# Substitutions in a minibinder against a Thermaceae PNPLA domain-containing protein

The target was a PNPLA domain-containing protein from Thermaceae.

Target sequence: MRGVALALGGGGVRGYAHLGVLAVLEEAGVPIRGLAGSSAGALAAAAWAFGHKDPWRVHEAIFDREVAELSRAGSLRALARLFIAFRRPAVVDTDRIEEGLKALFGEARLEESPIPLALQAADLLTGEAVVLREGPVWKAVLASMAIPGLFPPVALMGRLLVDGDVAEKVPVRAAKALFPKVVAVDVSNPPPKEPPRTALEAALLAGEASRRRLKALALKEADVVIALDPPFPIDTFDHERLEFVYELGKHRAKERLPEVLALARTRLRDLLPRR

Starting minibinder sequence: GKELREVQNALDSLMSLLFKNEGKNTEALYREAQRKLDAVKKKFRKMDPESRRKAAKELQGLADYLLANEDDPLFQLIGGKIREFLEEEERRHQ

Predicted starting complex, target first:
């Protein structure tokens, strides 16, 4: 069977690059046999699967003026400092995000997706990846995007779910469960070049370093990797850079398109060992 | 600030033009890219020193990215002009 599954990683606003990657693959005639997403990648996977291919329409549905504090801060580090300064359990009121997700997806369910769809969250207490294949799309996306300290955890399936990047930043294993030929899309910033100035910054950098290592291990299991590799860091919530990220995603997909086309043409019988 | 955001928006506009038109080499495209780069330069020169440092880092990253693409003449040209501009600005502030 021809085609590929995609594993779409998290990265805040950089996740809009996924819609650019998918647009390039669709135009080239690459059959998409499955979409797995974590965090911003979950939003992109679900949006694409249910026909929301325009990054601006997706952005407007989810992020309106009333989440402007996220946009002004621009970064997780800045928001974490505000969070600690105000001693709050979560900085963002999820009611507006939930309303936006419901407006975008309505009553759509994961199992009804036209493209096999898997959205990854993490169990806050165990750190295990929790792959959502059934249930309301809007709730699965909300759970996958629930960044610890910023958004409250989502209670689901007897677990406390948080952003899927906690377990695995690029959900390659979830994508392989949908289809054996996997293209991973990594929308990470470049590694930081400046040392931390505070103990809080050092703790945040340590967490990012651990996630970067977990990502590297996951990417080894993908057949092709499309890396966004922005020429400079793009802050998680700098939504004014949406068009730049989307266009860069298209550009990176075009660079790797010959490899993706070659992978998509490979027969499953030629990849899988005989049982 | 507002001035830094204006430079970043101008930079993003230039980059979107370049990515949308990769591989093309028309006089009209060259002129538009030059006009957008000139707008970036003009806004850059109006900023305070701290904002200039952040914008310069972004411009340097972009120049490095564009110049690494040896196969696109417009990327090479614009990347080179950005690098030259940054060198001129560094000399001006010695």
């Amino acid at each position: 069977m021809r085609g590929v599954a995609l594993a779409l990683g998290g990265g805040g606003v950089r996740g809009y690059a996924h819609l650019g990657v998918l647009a390039v693959l669709e135009e080239a005639g690459v059959p998409i046999r499955g979409l797995a997403g974590s965090s911003a990648g979950a939003l992109a996977a679900a949006a694409w699967a249910f026909g929301h291919k325009d990054p601006w329409r997706v952005h407007e549905a989810i992020f309106d003026r009333e989440v402007a504090e996220l946009s002004r801060a621009g970064s997780l580090r800045a928001l974490a400092r505000l969070f600690i300064a105000f001693r709050r359990p979560a900085v963002v009121d999820t009611d507006r995000i939930e309303e936006g997700l419901k407006a975008l997806f309505g009553e759509a369910r994961l199992e009804e997706s036209p493209i096999p769809l898997a959205l990854q969250a993490a169990d806050l207490l165990t750190g295990e990846a929790v792959v959502l294949r059934e249930g309301p799309v809007w709730k699965a996306v909300l759970a996958s995007m629930a960044i610890p300290g910023l958004f409250p955890p989502v209670a689901l399936m007897g677990r406390l779910l948080v952003d899927g990047d906690v377990a695995e930043k690029v959900p390659v294993r979830a994508a392989k469960a949908l289809f054996p030929k996997v293209v991973a899309v990594d929308v990470s910033n470049p590694p930081p070049k400046e040392p931390p100035r505070t103990a809080l910054e050092a703790a945040l950098l340590a967490g990012e370093a651990s996630r970067r290592r977990l990502k590297a291990l996951a990417l080894k299991e993908a057949d092709v990797v499309i890396a966004l590799d922005p020429p400079f860091p793009i802050d998680t919530f700098d939504h004014e850079r949406l068009e730049f990220v989307y266009e860069l995603g298209k550009h990176r997909a075009k660079e790797r398109l010959p490899e993706v086309l070659a992978l998509a043409r490979t027969r499953l019988r030629d990849l899988l060992p005989r049982r | 600030g507002k001035e830094l955001r204006e430079v970043q928006n101008a930079l993003d506009s230039l980059m979107s033009l370049l990515f949308k038109n990769e591989g093309k080499n028309t006089e009209a495209l060259y002129r538009e890219a030059q006009r957008k780069l000139d707008a970036v330069k003009k806004k850059f020169r109006k900023m305070d020193p701290e904002s200039r440092r952040k914008a310069a880092k972004e411009l340097q990253g972009l120049a490095d990215y564009l110049l690494a693409n040896e196969d696109d003449p417009l990327f090479q040209l614009i990347g080179g002009k950005i690098r030259e501009f940054l060198e001129e600005e560094e000399r001006r502030h010695q």

However plausible they seem, the structures and binding effects described here were all computed, not measured.

## Step 1: R5F

The R5F variant was predicted to bind far less tightly than the starting design, our first incumbent. R5, on the binder's first helix, had formed salt bridges with D238 and E240 in a target loop and rested against E240, despite the like charge of target R241 nearby. With phenylalanine there, the binder could not be placed reliably on the target. The likely reason was that an aromatic ring offered those carboxylates no charged partner. R5 stayed.

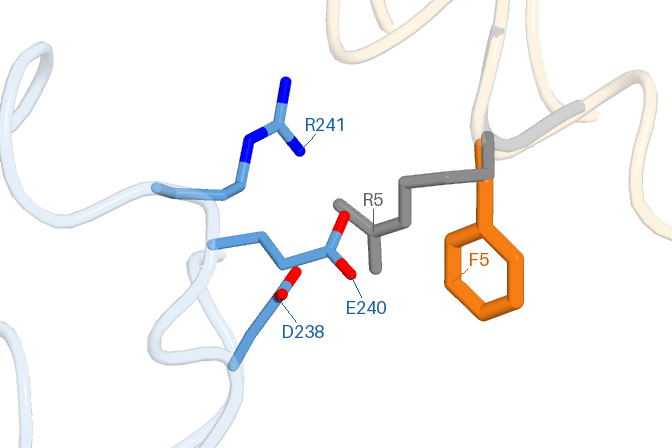
R5F laid onto the earlier design's pose near target D238, E240 and R241, with the old side chain in gray, the new one in orange and target residues in blue. Only one of the repeated predictions is pictured each time, with dashes for its possible hydrogen bonds; the text counts only contacts that most of the models share.

## Step 2: K20R

Had K20R gone ahead, the incumbent would have been roughly matched in predicted binding. K20, further along helix 1, made a salt bridge with target E243 and lay against target E247, and arginine did the same. Either long, positive side chain seemed to suit this acidic stretch of target helix. The incumbent kept its lysine.

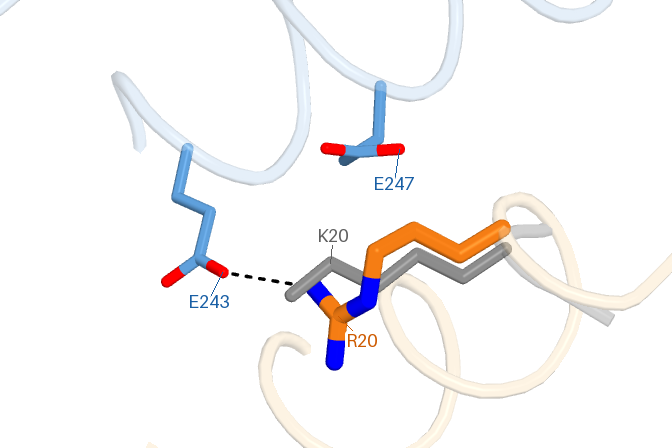
K20R beside target E243 and E247.

## Step 3: S16F

S16F hurt binding in the calculations. The serine, on helix 1, had only grazed target E243, F244 and E247, and the variant gave no dependable pose from which to read new contacts. A large, rigid ring may have been more than the gap between the helices could accept. The substitution was dropped.

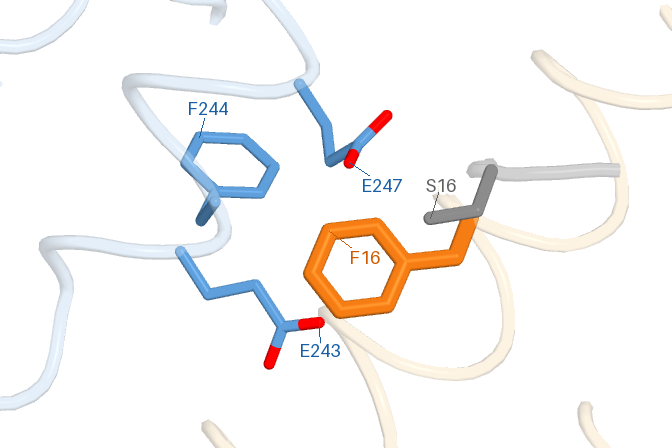
S16F with target E243, F244 and E247.

## Step 4: F19T

With F19T, the design ranked far below the incumbent in predicted binding. F19, on helix 1, had nestled against F244, E247, L248 and H251 on the target helix, whereas the threonine variant had no well-defined binding mode. Threonine is short and partly polar, so it probably could not cover the hydrophobic surface of F244 and L248. F19 was retained.

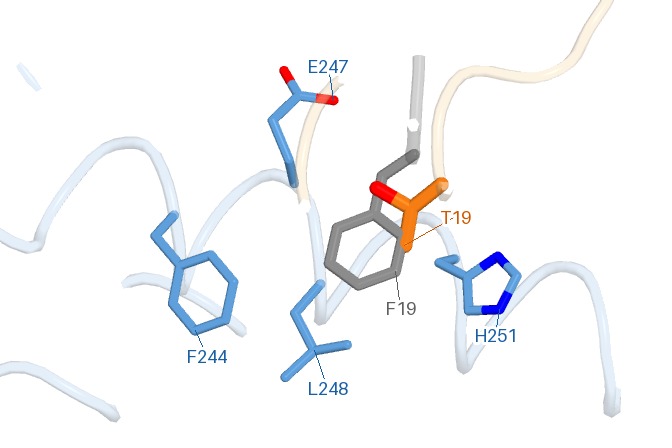
F19T among target F244, E247, L248 and H251.

## Step 5: R5D

The R5D variant was expected to bind much more weakly than the incumbent. It removed the arginine that paired with target D238 and E240, and no trustworthy model of the complex emerged. Aspartate would probably be repelled by that acidic pair. Since neutral phenylalanine had also fared very badly, though, the simplest inference was that losing the long, positive side chain was damaging in itself. R5 again stayed.

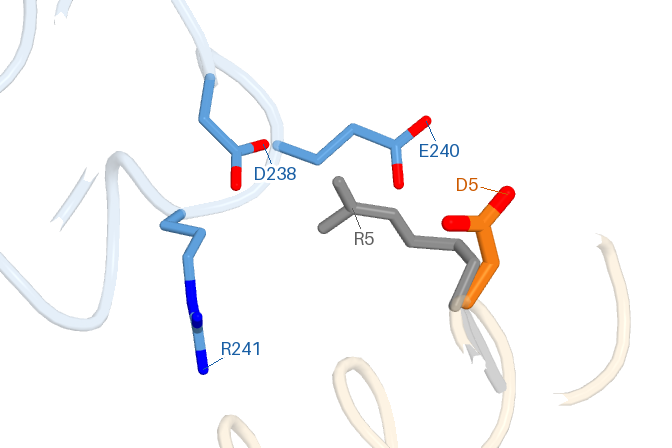
R5D laid onto the earlier design's pose, with target D238, E240 and R241.

## Step 6: N9E

Had N9E been adopted, it would have displaced a far better binder, by the predictions. N9, on helix 1, made only glancing contact with target E240, and the variant's position on the target was uncertain. So slight a contact hardly explained the loss. More plausibly, glutamate brought an unwelcome negative charge up to the acidic loop that binder R5 engaged. The asparagine was kept.

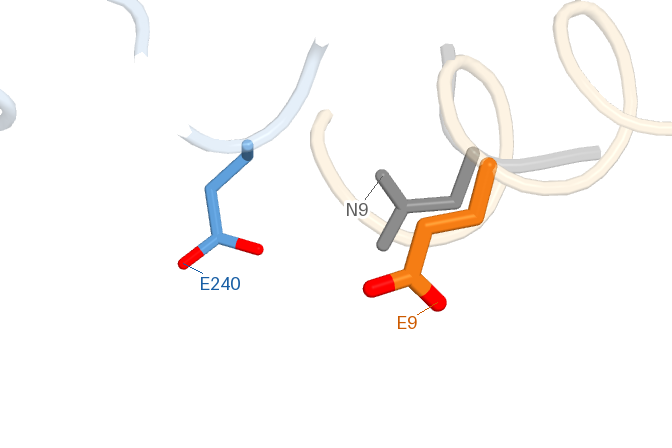
N9E next to target E240.

## Step 7: D12H

D12H badly hurt modelled binding. D12, in the middle of helix 1, had formed a salt bridge with target R241 and leaned on target F244. The histidine variant settled into no convincing pose. Both the lost charge and the bulk of the imidazole ring were possible causes, and this step alone could not separate them. The incumbent stood.

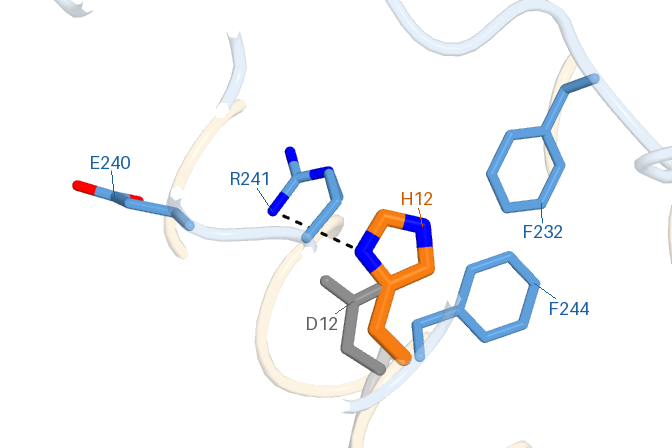
D12H with target F232, E240, R241 and F244.

## Step 8: S16V

With S16V, the design ranked far above the incumbent in predicted binding. Where serine had merely brushed the target helix, valine packed against E243 and E247. Elsewhere, binder L62 on helix 3 gained contacts with P231 and F232 in a target loop.

Valine is compact and nonpolar, and it presumably filled space against the aliphatic parts of the glutamates without the crowding suspected for phenylalanine. The new L62 contacts suggested that the whole binder also sat more snugly. The S16V variant became the incumbent.

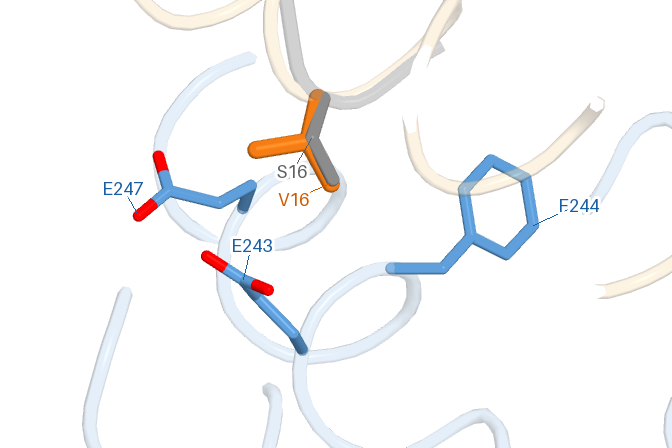
S16V facing target E243, F244 and E247.

## Step 9: F19L

The F19L variant was predicted to bind more tightly than the new incumbent. Leucine kept the ring's target partners, F244, E247, L248 and H251, while binder V16 gained a contact with F244. Taken with the threonine result, this suggested that position 19 needed a sizeable hydrophobic group, though not necessarily an aromatic one. The smaller leucine may have let helix 1 fit more closely. F19L was carried forward with S16V.

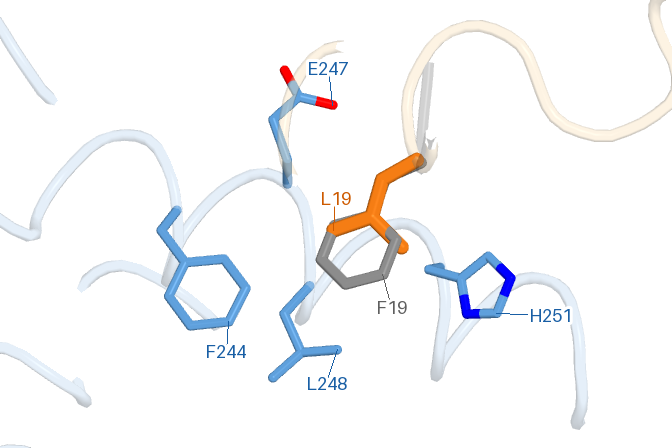
F19L among target F244, E247, L248 and H251.

## Step 10: Y65F

Once Y65F was made, the incumbent was outperformed in computed binding. Y65, on helix 3, had lain against target P231, L248 and R252 and hydrogen-bonded to target H251. Phenylalanine preserved that packing and met H251 through van der Waals contact instead. Binder E22, in a loop, stopped packing against H251 but kept its own hydrogen bond to it.

A hydroxyl is costly to strip of water, and at this partly hydrophobic site its hydrogen bond may not have repaid the cost. Y65F joined S16V and F19L in the incumbent.

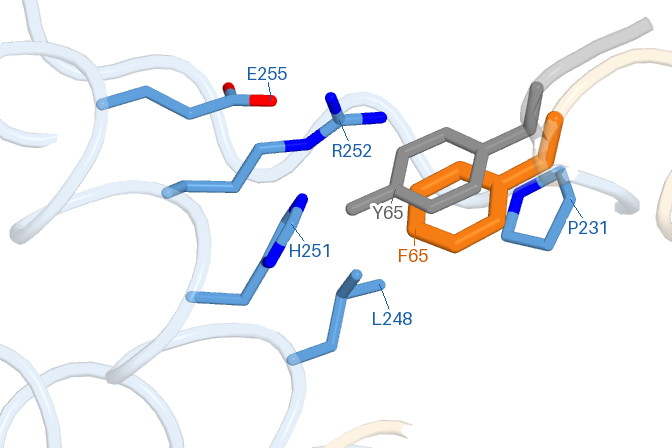
Y65F with target P231, L248, H251, R252 and E255.

## Step 11: E90R

E90R neither helped nor hurt predicted binding. Position 90 lay on the binder's fourth helix, where neither glutamate nor arginine made lasting contact with the target. Even a charge reversal apparently mattered little away from the interface. It was not taken up.

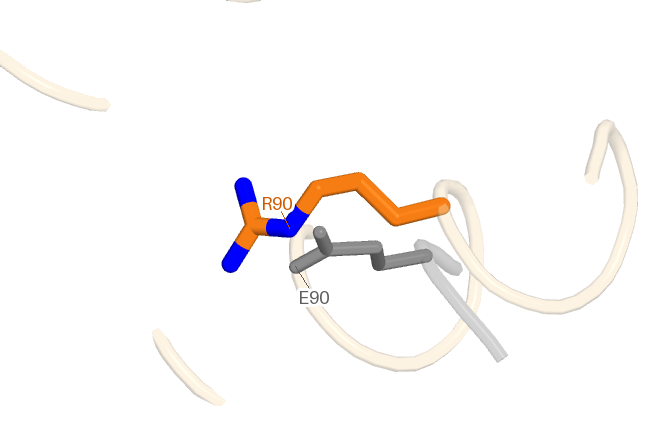
E90R, with no target residue close enough to be drawn.

## Step 12: D12S

With D12S, the design ranked alongside the incumbent in expected binding. Serine gave up the salt bridge to target R241 and the packing against target F244, only skimming both, and binder V16 lost its contact with target E247.

The salt bridge therefore looked dispensable, at least in this background. That pointed to bulk or shape as the trouble with histidine, although D12H had been tested in an earlier design that may have been less forgiving. The incumbent kept D12.

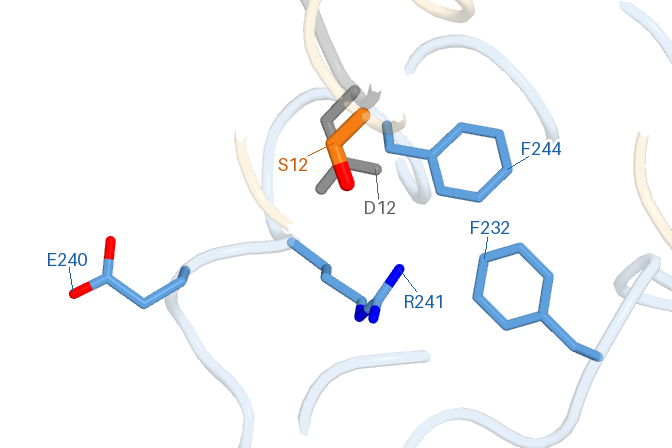
D12S with target F232, E240, R241 and F244.

## Step 13: V16I

The V16I variant was modelled as binding about as tightly as the incumbent. Isoleucine met the same target residues as valine: E243, F244 and E247. The site seemed to have room for one more carbon without rewarding it, consistent with a preference for a moderate aliphatic side chain over small serine or bulky phenylalanine. V16 remained.

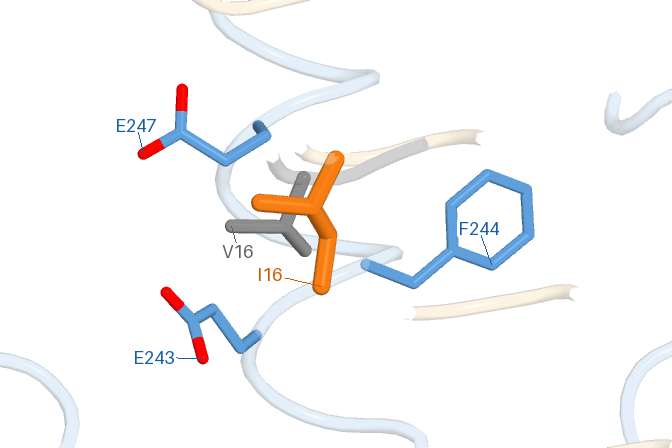
V16I facing target E243, F244 and E247.

## Step 14: M15I

Had M15I gone ahead, it would have about equalled the incumbent in predicted affinity. Methionine at this helix 1 position rested on target F244, and so did isoleucine. The ring appeared to accept a flexible or a branched hydrophobic partner equally well. M15 was left in place.

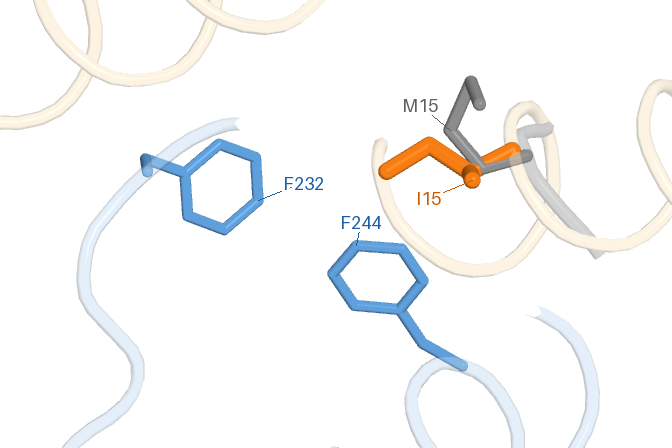
M15I near target F232 and F244.

## Step 15: K20R

K20R, now tried with S16V, F19L and Y65F present, made no clear difference to computed binding. Arginine retained lysine's salt bridge with target E243 and its packing against target E247, and this time it also formed a salt bridge with E247. The added pairing brought no evident benefit, perhaps because surface charges are already well satisfied by water. K20 stayed.

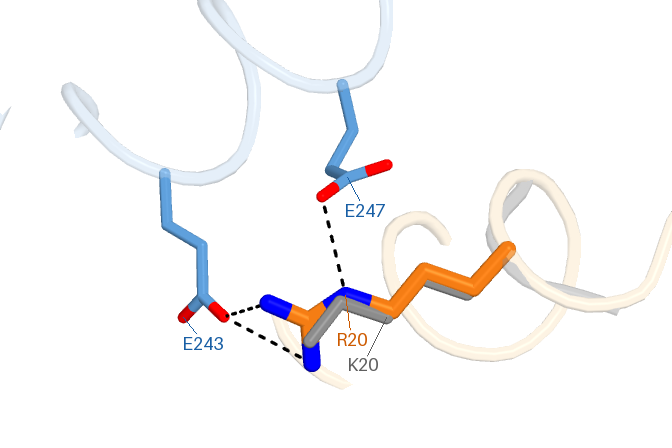
K20R with target E243 and E247.

## The final design: S16V, F19L and Y65F

The best design in the series carried S16V, F19L and Y65F. It ranked far above the start in predicted binding, and its interface was modelled with confidence.

Final sequence: GKELREVQNALDSLMVLLLKNEGKNTEALYREAQRKLDAVKKKFRKMDPESRRKAAKELQGLADFLLANEDDPLFQLIGGKIREFLEEEERRHQ

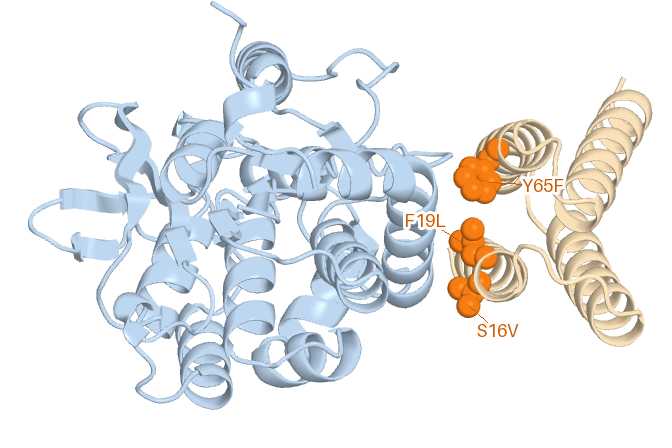
The whole final complex, with the target in pale blue, the binder in pale orange and the side chains that differ from the start as orange spheres.

## What this target wants from a binder

The predictions favored well-sized nonpolar side chains against the target helix running from E243 to R252. At binder position 16 that meant valine or isoleucine, with serine and phenylalanine both poorer. At 19, leucine was preferred to phenylalanine, and threonine was far worse. At 65, phenylalanine was preferred to tyrosine, while at 15 methionine and isoleucine served alike. Next to this patch, binder L62 and E58 lay against target F232, and binder Q8 and E58 met target R241, though none of those positions was varied.

Among the polar positions, the predictions most clearly favored arginine at binder position 5, facing the target's acidic loop at D238 and E240. Position 20 took lysine or arginine opposite target E243 and E247, and position 12 took a small residue, either aspartate or serine. The changes to avoid, by these predictions, were replacing R5 with an aromatic or acidic residue, adding a negative charge at 9, putting a ring at 12 or 16, and shrinking 19 to a short, polar side chain.